The target is an (Fe-S)-binding protein from an Archaeoglobi archaeon.

Target sequence: MGERTLYYAGCMASYRVPSIAKATAKVLEAGGIDFEVLGEGERCCGSVLLRTGQRDAFEKVARENAEILQKYDRIITTCAGCYRTFKFDYPEFFDINAEILHTTEIVAELLREGRLKVSPMKTKIIYHDPCHLGRHSGVYEPPREILSMIPGAELVEFERSREESLCCGAGAGVRSAFPELSRRIASQKVREAENKGADLIVSACPFCEYNLRDASERVRVADILELISELVEVER

Starting minibinder: NSEELVQEFMEEPMESIREIEENGLSFEEIEKLEDKIEEEFDRIMDELPEEYHKSLTMQYEEFVDIVRSIKYLNQN

A model of the two together, with the target as the first chain:
Amino acid sequence: MGERTLYYAGCMASYRVPSIAKATAKVLEAGGIDFEVLGEGERCCGSVLLRTGQRDAFEKVARENAEILQKYDRIITTCAGCYRTFKFDYPEFFDINAEILHTTEIVAELLREGRLKVSPMKTKIIYHDPCHLGRHSGVYEPPREILSMIPGAELVEFERSREESLCCGAGAGVRSAFPELSRRIASQKVREAENKGADLIVSACPFCEYNLRDASERVRVADILELISELVEVER
Amino acid sequence: NSEELVQEFMEEPMESIREIEENGLSFEEIEKLEDKIEEEFDRIMDELPEEYHKSLTMQYEEFVDIVRSIKYLNQN
Repeated sequence: MGERTLYYAGCMASYRVPSIAKATAKVLEAGGIDFEVLGEGERCCGSVLLRTGQRDAFEKVARENAEILQKYDRIITTCAGCYRTFKFDYPEFFDINAEILHTTEIVAELLREGRLKVSPMKTKIIYHDPCHLGRHSGVYEPPREILSMIPGAELVEFERSREESLCCGAGAGVRSAFPELSRRIASQKVREAENKGADLIVSACPFCEYNLRDASERVRVADILELISELVEVER
Repeated sequence: NSEELVQEFMEEPMESIREIEENGLSFEEIEKLEDKIEEEFDRIMDELPEEYHKSLTMQYEEFVDIVRSIKYLNQN
């Protein structure tokens, strides 16, 4: 009767950017985390339905997910929207006892405990705080802790970071409705990163990374789990 | 109904964003639009049953994040 852990990738990581889900699985395996995935059985968390006031539709979707999630003791997710929804919204409707963790929270823990080791990388990294993970969910330090533990890496900050972070331009339907505005907002972040001499922009939200990457011609944009998966030292 | 009121709120911030982009509004003019968005948020919040307050707040917070970024994008 061991602890059951679910990795919930979320729609973006499952279908749009599967490299992030693959990287996450590699890192969790290297850290000795025994986890399950739902694969094609993974359903929408319902975040958009709740956000748009479609409460009846949300509750139907969320109830189906809650029945599945109740089978697990711990749920690790890549998607910041799913993180917020499972941690703060589902409990309003259902009895969910599972611990809800973002990937950055568990990876920071694994590094602190020495269960993950990463190779040195001499690089200047700047971290972008995603709105849904930062301001909306309160997760700021785990990503920075991870990055600070990469030997040789120098972490620099945007002038406005954490609670004051400017968005990547993808949210609130802006990327869809105003693609040029979205690109200009993202370009502003990329230009600041360049001006601070960053070799690499890192974030922890696939939506932000997709939008920033789309606006960046010279500086690499990476998901924090992609970066760690490249550096993780696998036991012989 | 309440679902429609949440959807109607989304229209106002999107129109405000369009207005900012089309007119090149100053920092101060964008702050006035932020006040307008807040007034609309408060008005609709007063009309909504409590169970919908989180939905409206989520919408409002996302638009505040975007408008703040636009404000600094247009700052000289």

All structures and binding outcomes here are in silico predictions, not measurements.

## Design 1

Here E21L/R68E keeps predicted binding steady, so the starting binder remains the baseline. On the binder's first helix, L21 gives up a salt bridge to target R184 and lies against F178 and L181. On its third helix, position 68 trades packing on target L166 and a like-charge approach to R135 for a salt bridge with R160. The mutations may offset each other, or both may matter little.

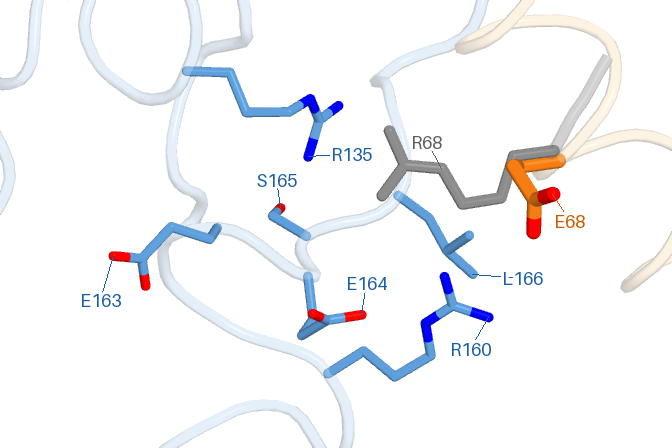
R68E near target R135, R160 and L166, with the old side chain in gray, the new one in orange and target residues in blue. The close-ups each come from a single predicted structure, whose polar contacts are dashed; the text goes by what most predictions agree on, which may be fewer bonds.

## Design 2

There is reason to expect that K54L/F63W makes binding neither stronger nor weaker. Binder K54, on the third helix, forms salt bridges with target D89 and E92 and a hydrogen bond to the F88 backbone. Leucine merely rests against the two acids, while W63 only grazes target A172. The lysine's polar contacts seem dispensable, and the baseline stays.

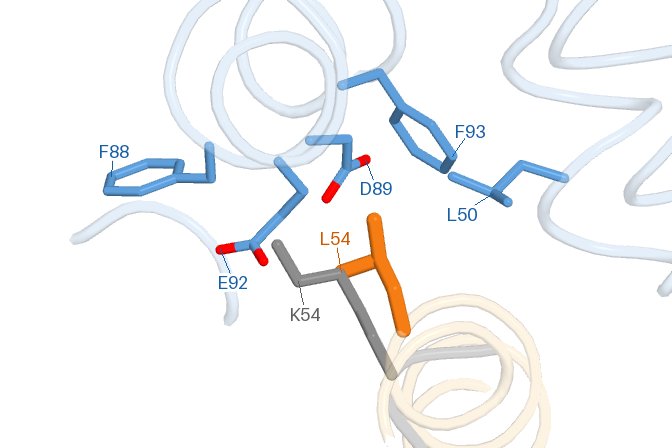
K54L beside target F88, D89 and E92.

## Design 3

With I17T/Y52L, the binder is predicted to bind far less tightly, and the pair is dropped. In the baseline, I17 packs against target F178, and Y52 against target G53 and R55. Threonine is smaller and more polar, and leucine lacks the aromatic ring, so two separate patches may lose support. The mutant has no reliable modelled pose, however, and neither mutation can be singled out.

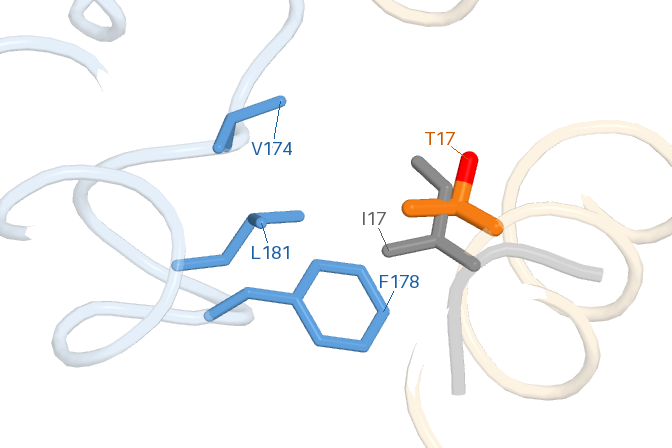
I17T with target V174, F178 and L181.

## Design 4

Carrying S16A/Q59N, the binder is impaired in predicted binding relative to the baseline, which stands. Binder Q59 packs against target R51 and hydrogen-bonds to its backbone. The shorter asparagine only brushes R51 and T52. Position 16 has no lasting target contact either way, so lost reach at 59 is the likelier cause.

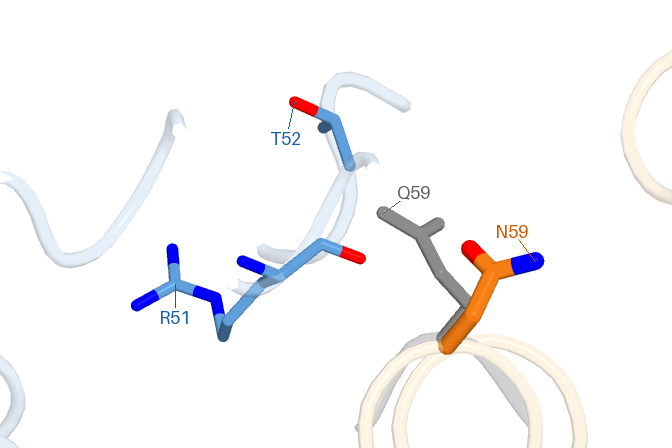
Q59N next to target R51 and T52.

## Design 5

Predicted binding with K54E/L73N holds, and the baseline is unchanged. E54 sits unfavorably near target D89 and E92 but finds a salt bridge with R84, which may compensate. Near the binder's C-terminus, N73 keeps packing on target Q188 but loses the leucine's contacts with R184 and I185 and its backbone hydrogen bond. Binder Y72 gains contacts with target E159 and Q188, possibly cushioning that loss.

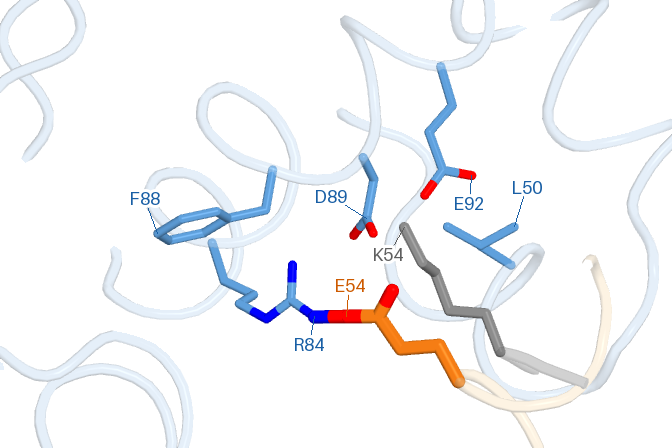
K54E among target R84, D89 and E92.

## Design 6

Here E21K/Q59I leaves computed binding level, and neither mutation is kept. K21 rests on target F178 instead of engaging L181 and R184. I59 loses the hydrogen bond to target R51 but still packs against it. Set beside Q59N, this suggests that filling the space by R51 can stand in for the hydrogen bond.

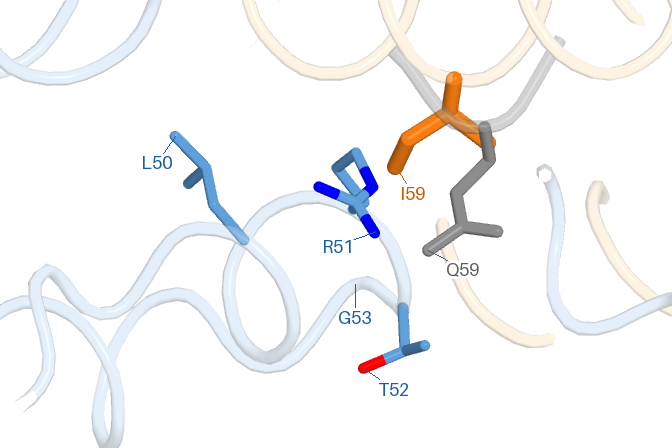
Q59I beside target R51 and T52.

## Design 7

There is reason to expect that R18F/E62Q weakens binding, so the baseline stays. F18 packs on target F178, as the arginine did. Binder E62, midway along the third helix, forms a salt bridge with target R51 and hydrogen bonds to H132 and the A172 backbone. Neutral Q62 keeps only the H132 bond and leans on H136. Removing an acid from this basic patch is a plausible cause, though R18F may contribute.

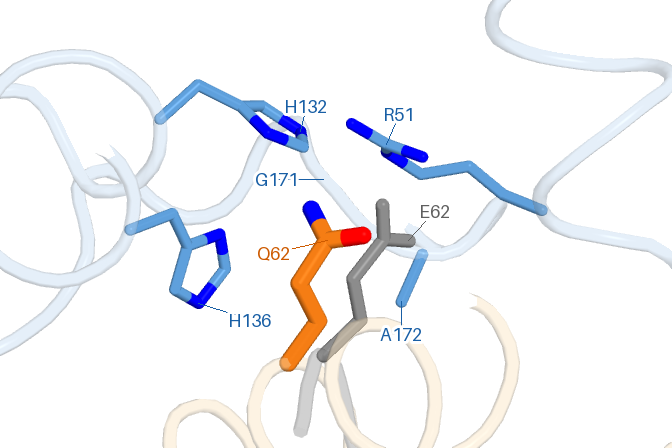
E62Q with target R51, H132, H136 and A172.

## Design 8

With S55T/E62D, the modelled binder appears to bind just as tightly, and the baseline is retained. T55 preserves the serine's hydrogen bond to the target L50 backbone and adds packing on R51. The shorter D62 loses all the glutamate's contacts and hydrogen-bonds to target H136 instead. Negative charge at 62 may therefore count for more than the specific salt bridge, unless T55 is masking a loss.

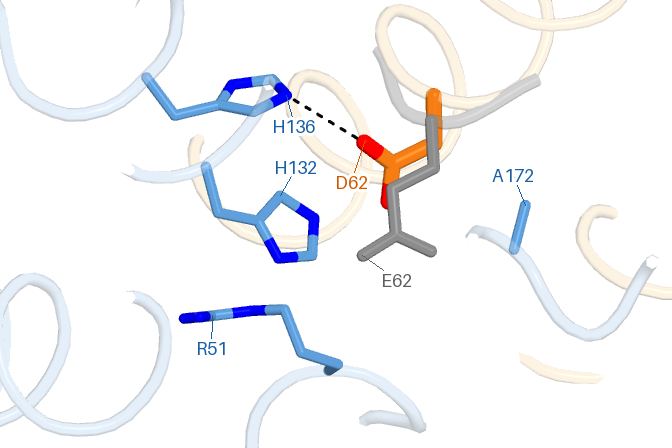
D62, from E62D, near target R51, H132 and H136.

## Design 9

Carrying R68E/S69A, the binder is improved in predicted binding and becomes the new baseline. E68 again turns from target R135 and L166 to pair with R160. A69 loses the serine's hydrogen bond to the target C167 backbone but still packs on I185. Alanine favors helices and suits a nonpolar neighbor, which could explain a gain despite the lost bond. R68E brought no net gain in design 1, which points toward S69A without isolating it.

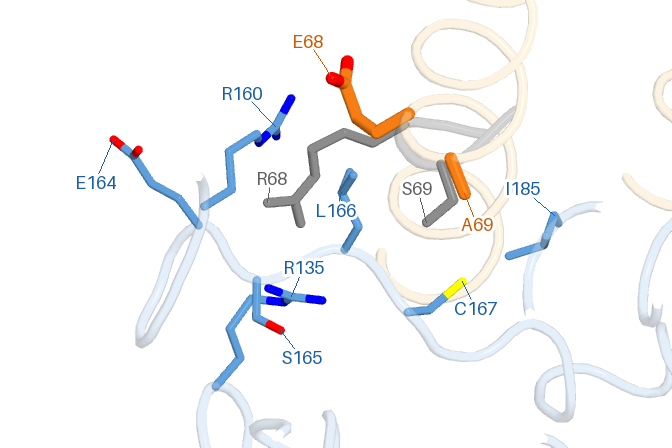
R68E/S69A with target R135, R160, C167 and I185.

## Design 10

Predicted binding with M10F/E61P worsens, and both are discarded. F10 extends the methionine's contact with target T52 to R51 and G53, but binder E3 and V6 lose contacts on that same stretch. Position 61 only skims target H136 before and after. The bulky ring may displace the start of the first helix, or proline may strain the third.

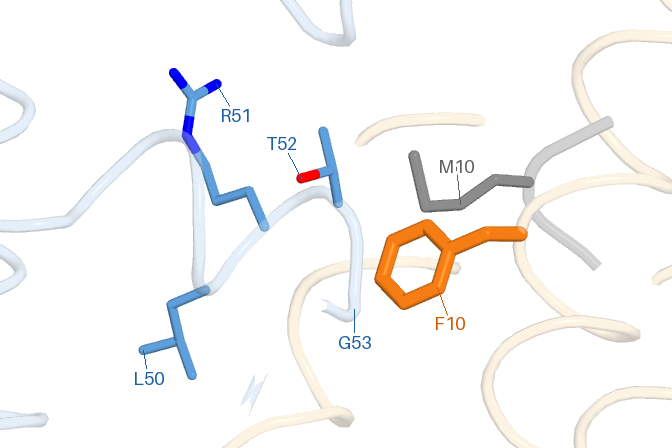
M10F against target R51, T52 and G53.

## Design 11

Here P13Q/D42Y raises predicted binding, and both mutations join the baseline. Neither position, on the binder's first and second helices respectively, has a steady target contact before or after. The only interface change is that binder V6 leaves target T52, so the contacts do not explain the gain. Replacing a helical proline might stabilize the binder, but the two mutations are not tested apart.

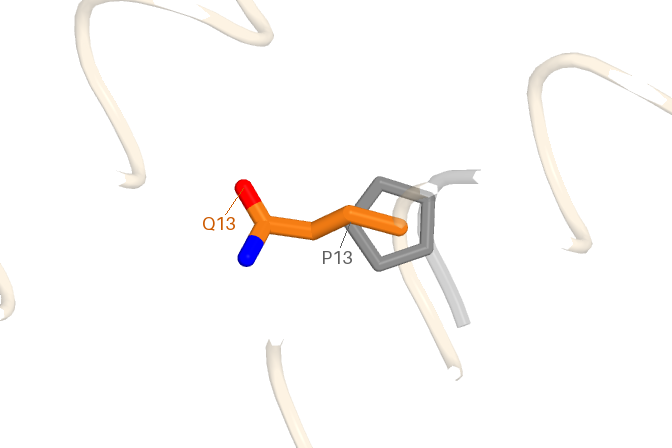
P13Q, with no target residue close enough to draw.

## Design 12

There is reason to expect that F41Y/P49E makes binding weaker, and the pair is not kept. Binder position 41 is on the second helix and 49 is in the following loop, both without lasting target contacts. The interface offers no explanation, though the added hydroxyl or a looser loop might disturb the binder's fold.

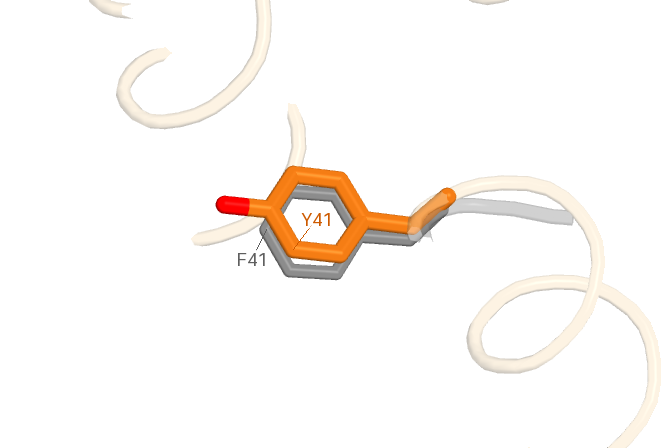
F41Y, with no target residue near enough to show.

## Design 13

With L5K/S16A, the binder is expected to bind just as tightly, so the baseline stands. Neither first-helix position engages the target, although binder V6 regains its contact with target T52. The tolerance of S16A here strengthens the suspicion that Q59N causes the drop in design 4.

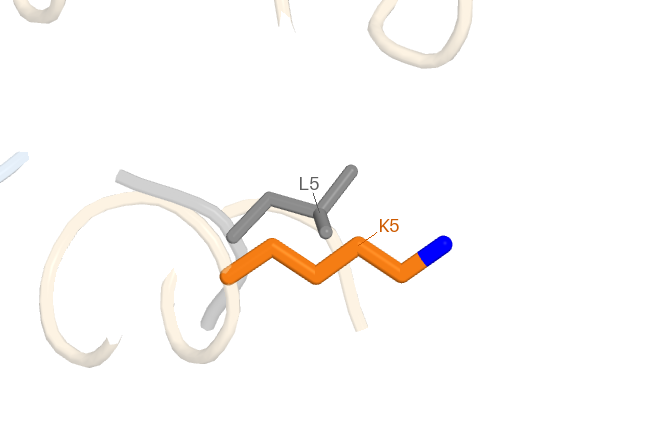
L5K, with no target residue within drawing range.

## Design 14

Carrying L5K/E38L, the binder is unchanged in predicted binding, and neither mutation is adopted. Position 38, on the second helix, makes no steady target contact as an acid or as leucine. Binder V6 again returns to target T52 without evident benefit, suggesting that this contact is minor.

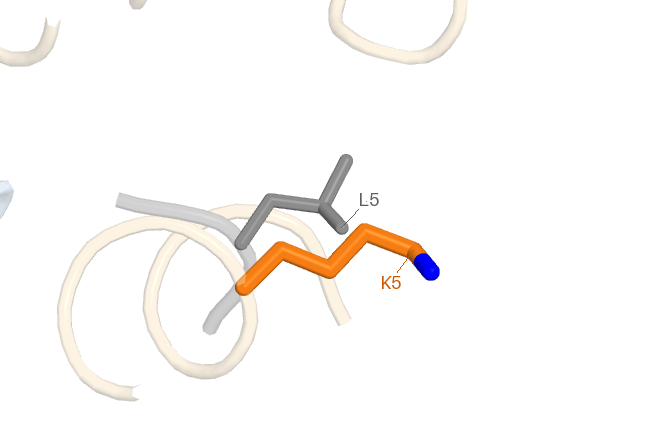
L5K, again with no target residue close enough to draw.

## Design 15

Computed binding with E21V/T57E holds, leaving the baseline in place. V21 keeps the packing on target L181 and loses the salt bridge to R184, while binder position 57 stays out of contact. With leucine, lysine and valine all tolerated at 21 in their pairings, that bridge appears optional.

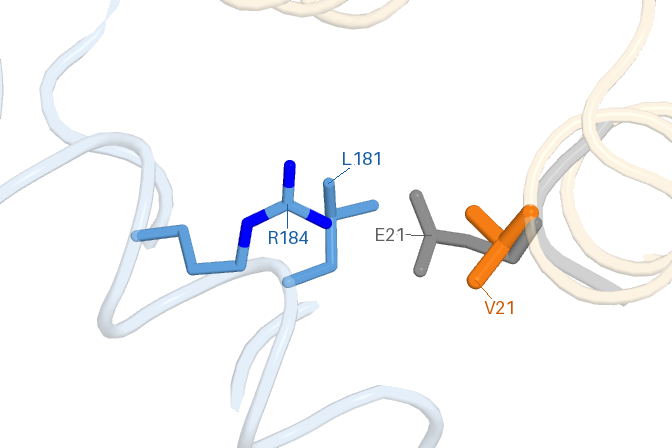
E21V beside target L181 and R184.

## Design 16

Here D35E/E68R keeps predicted binding steady, and the baseline is retained. Position 35, on the binder's second helix, does not engage the target. Restoring R68 removes the salt bridge to target R160 and brings back the L166 packing and the proximity to R135. Since this costs nothing apparent, S69A is the more likely source of the gain in design 9.

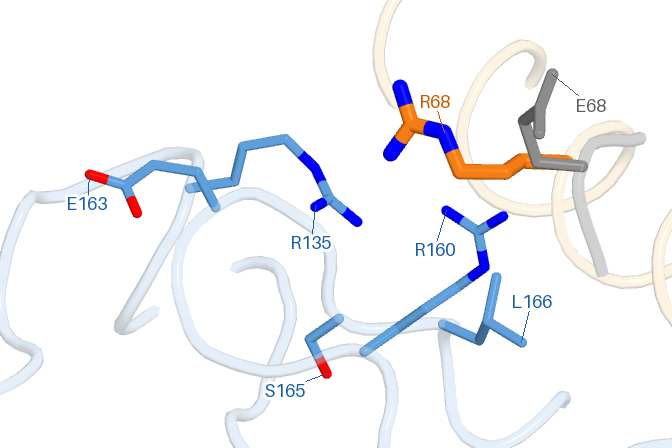
E68R near target R135, R160 and L166.

## What the target wants

The best design is design 11, which carries P13Q/D42Y/R68E/S69A. It has a confidently modelled interface and is predicted to bind far better than the starting binder.

Final sequence: NSEELVQEFMEEQMESIREIEENGLSFEEIEKLEDKIEEEFYRIMDELPEEYHKSLTMQYEEFVDIVEAIKYLNQN

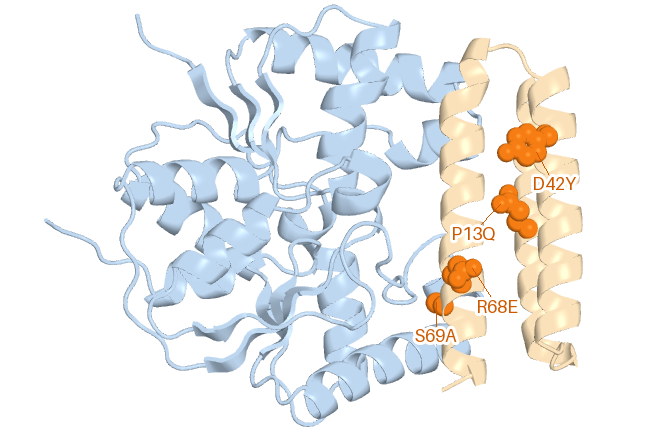
The final complex, with the target in pale blue, the binder in pale orange and side chains that differ from the start as orange spheres.

The predictions favor a binder that covers two target patches with nonpolar or aromatic side chains. Binder M14, I17 and R18 gather on target F178, with I66, A69 and I70 against nearby V174, I185 and L181. At the other patch, binder M10 and Y52 rest on target T52 and R55. Keep I17 and Y52, since changing them together gives the largest predicted loss.

Between these patches, the models favor an acid at binder 62, facing target R51 and the histidines, and a side chain at 59 that still engages R51, such as glutamine or isoleucine. Binder M58 also packs here and D65 pairs with target R135, though neither is varied. Alanine appears preferable to serine at 69, and Q13 and Y42 are worth keeping together despite lying outside the interface.

The salt bridges from binder 21, 54 and 68 appear negotiable. The predictions argue against Q59N, E62Q, M10F with E61P, and F41Y with P49E, bearing in mind that every mutation is assessed as part of a pair.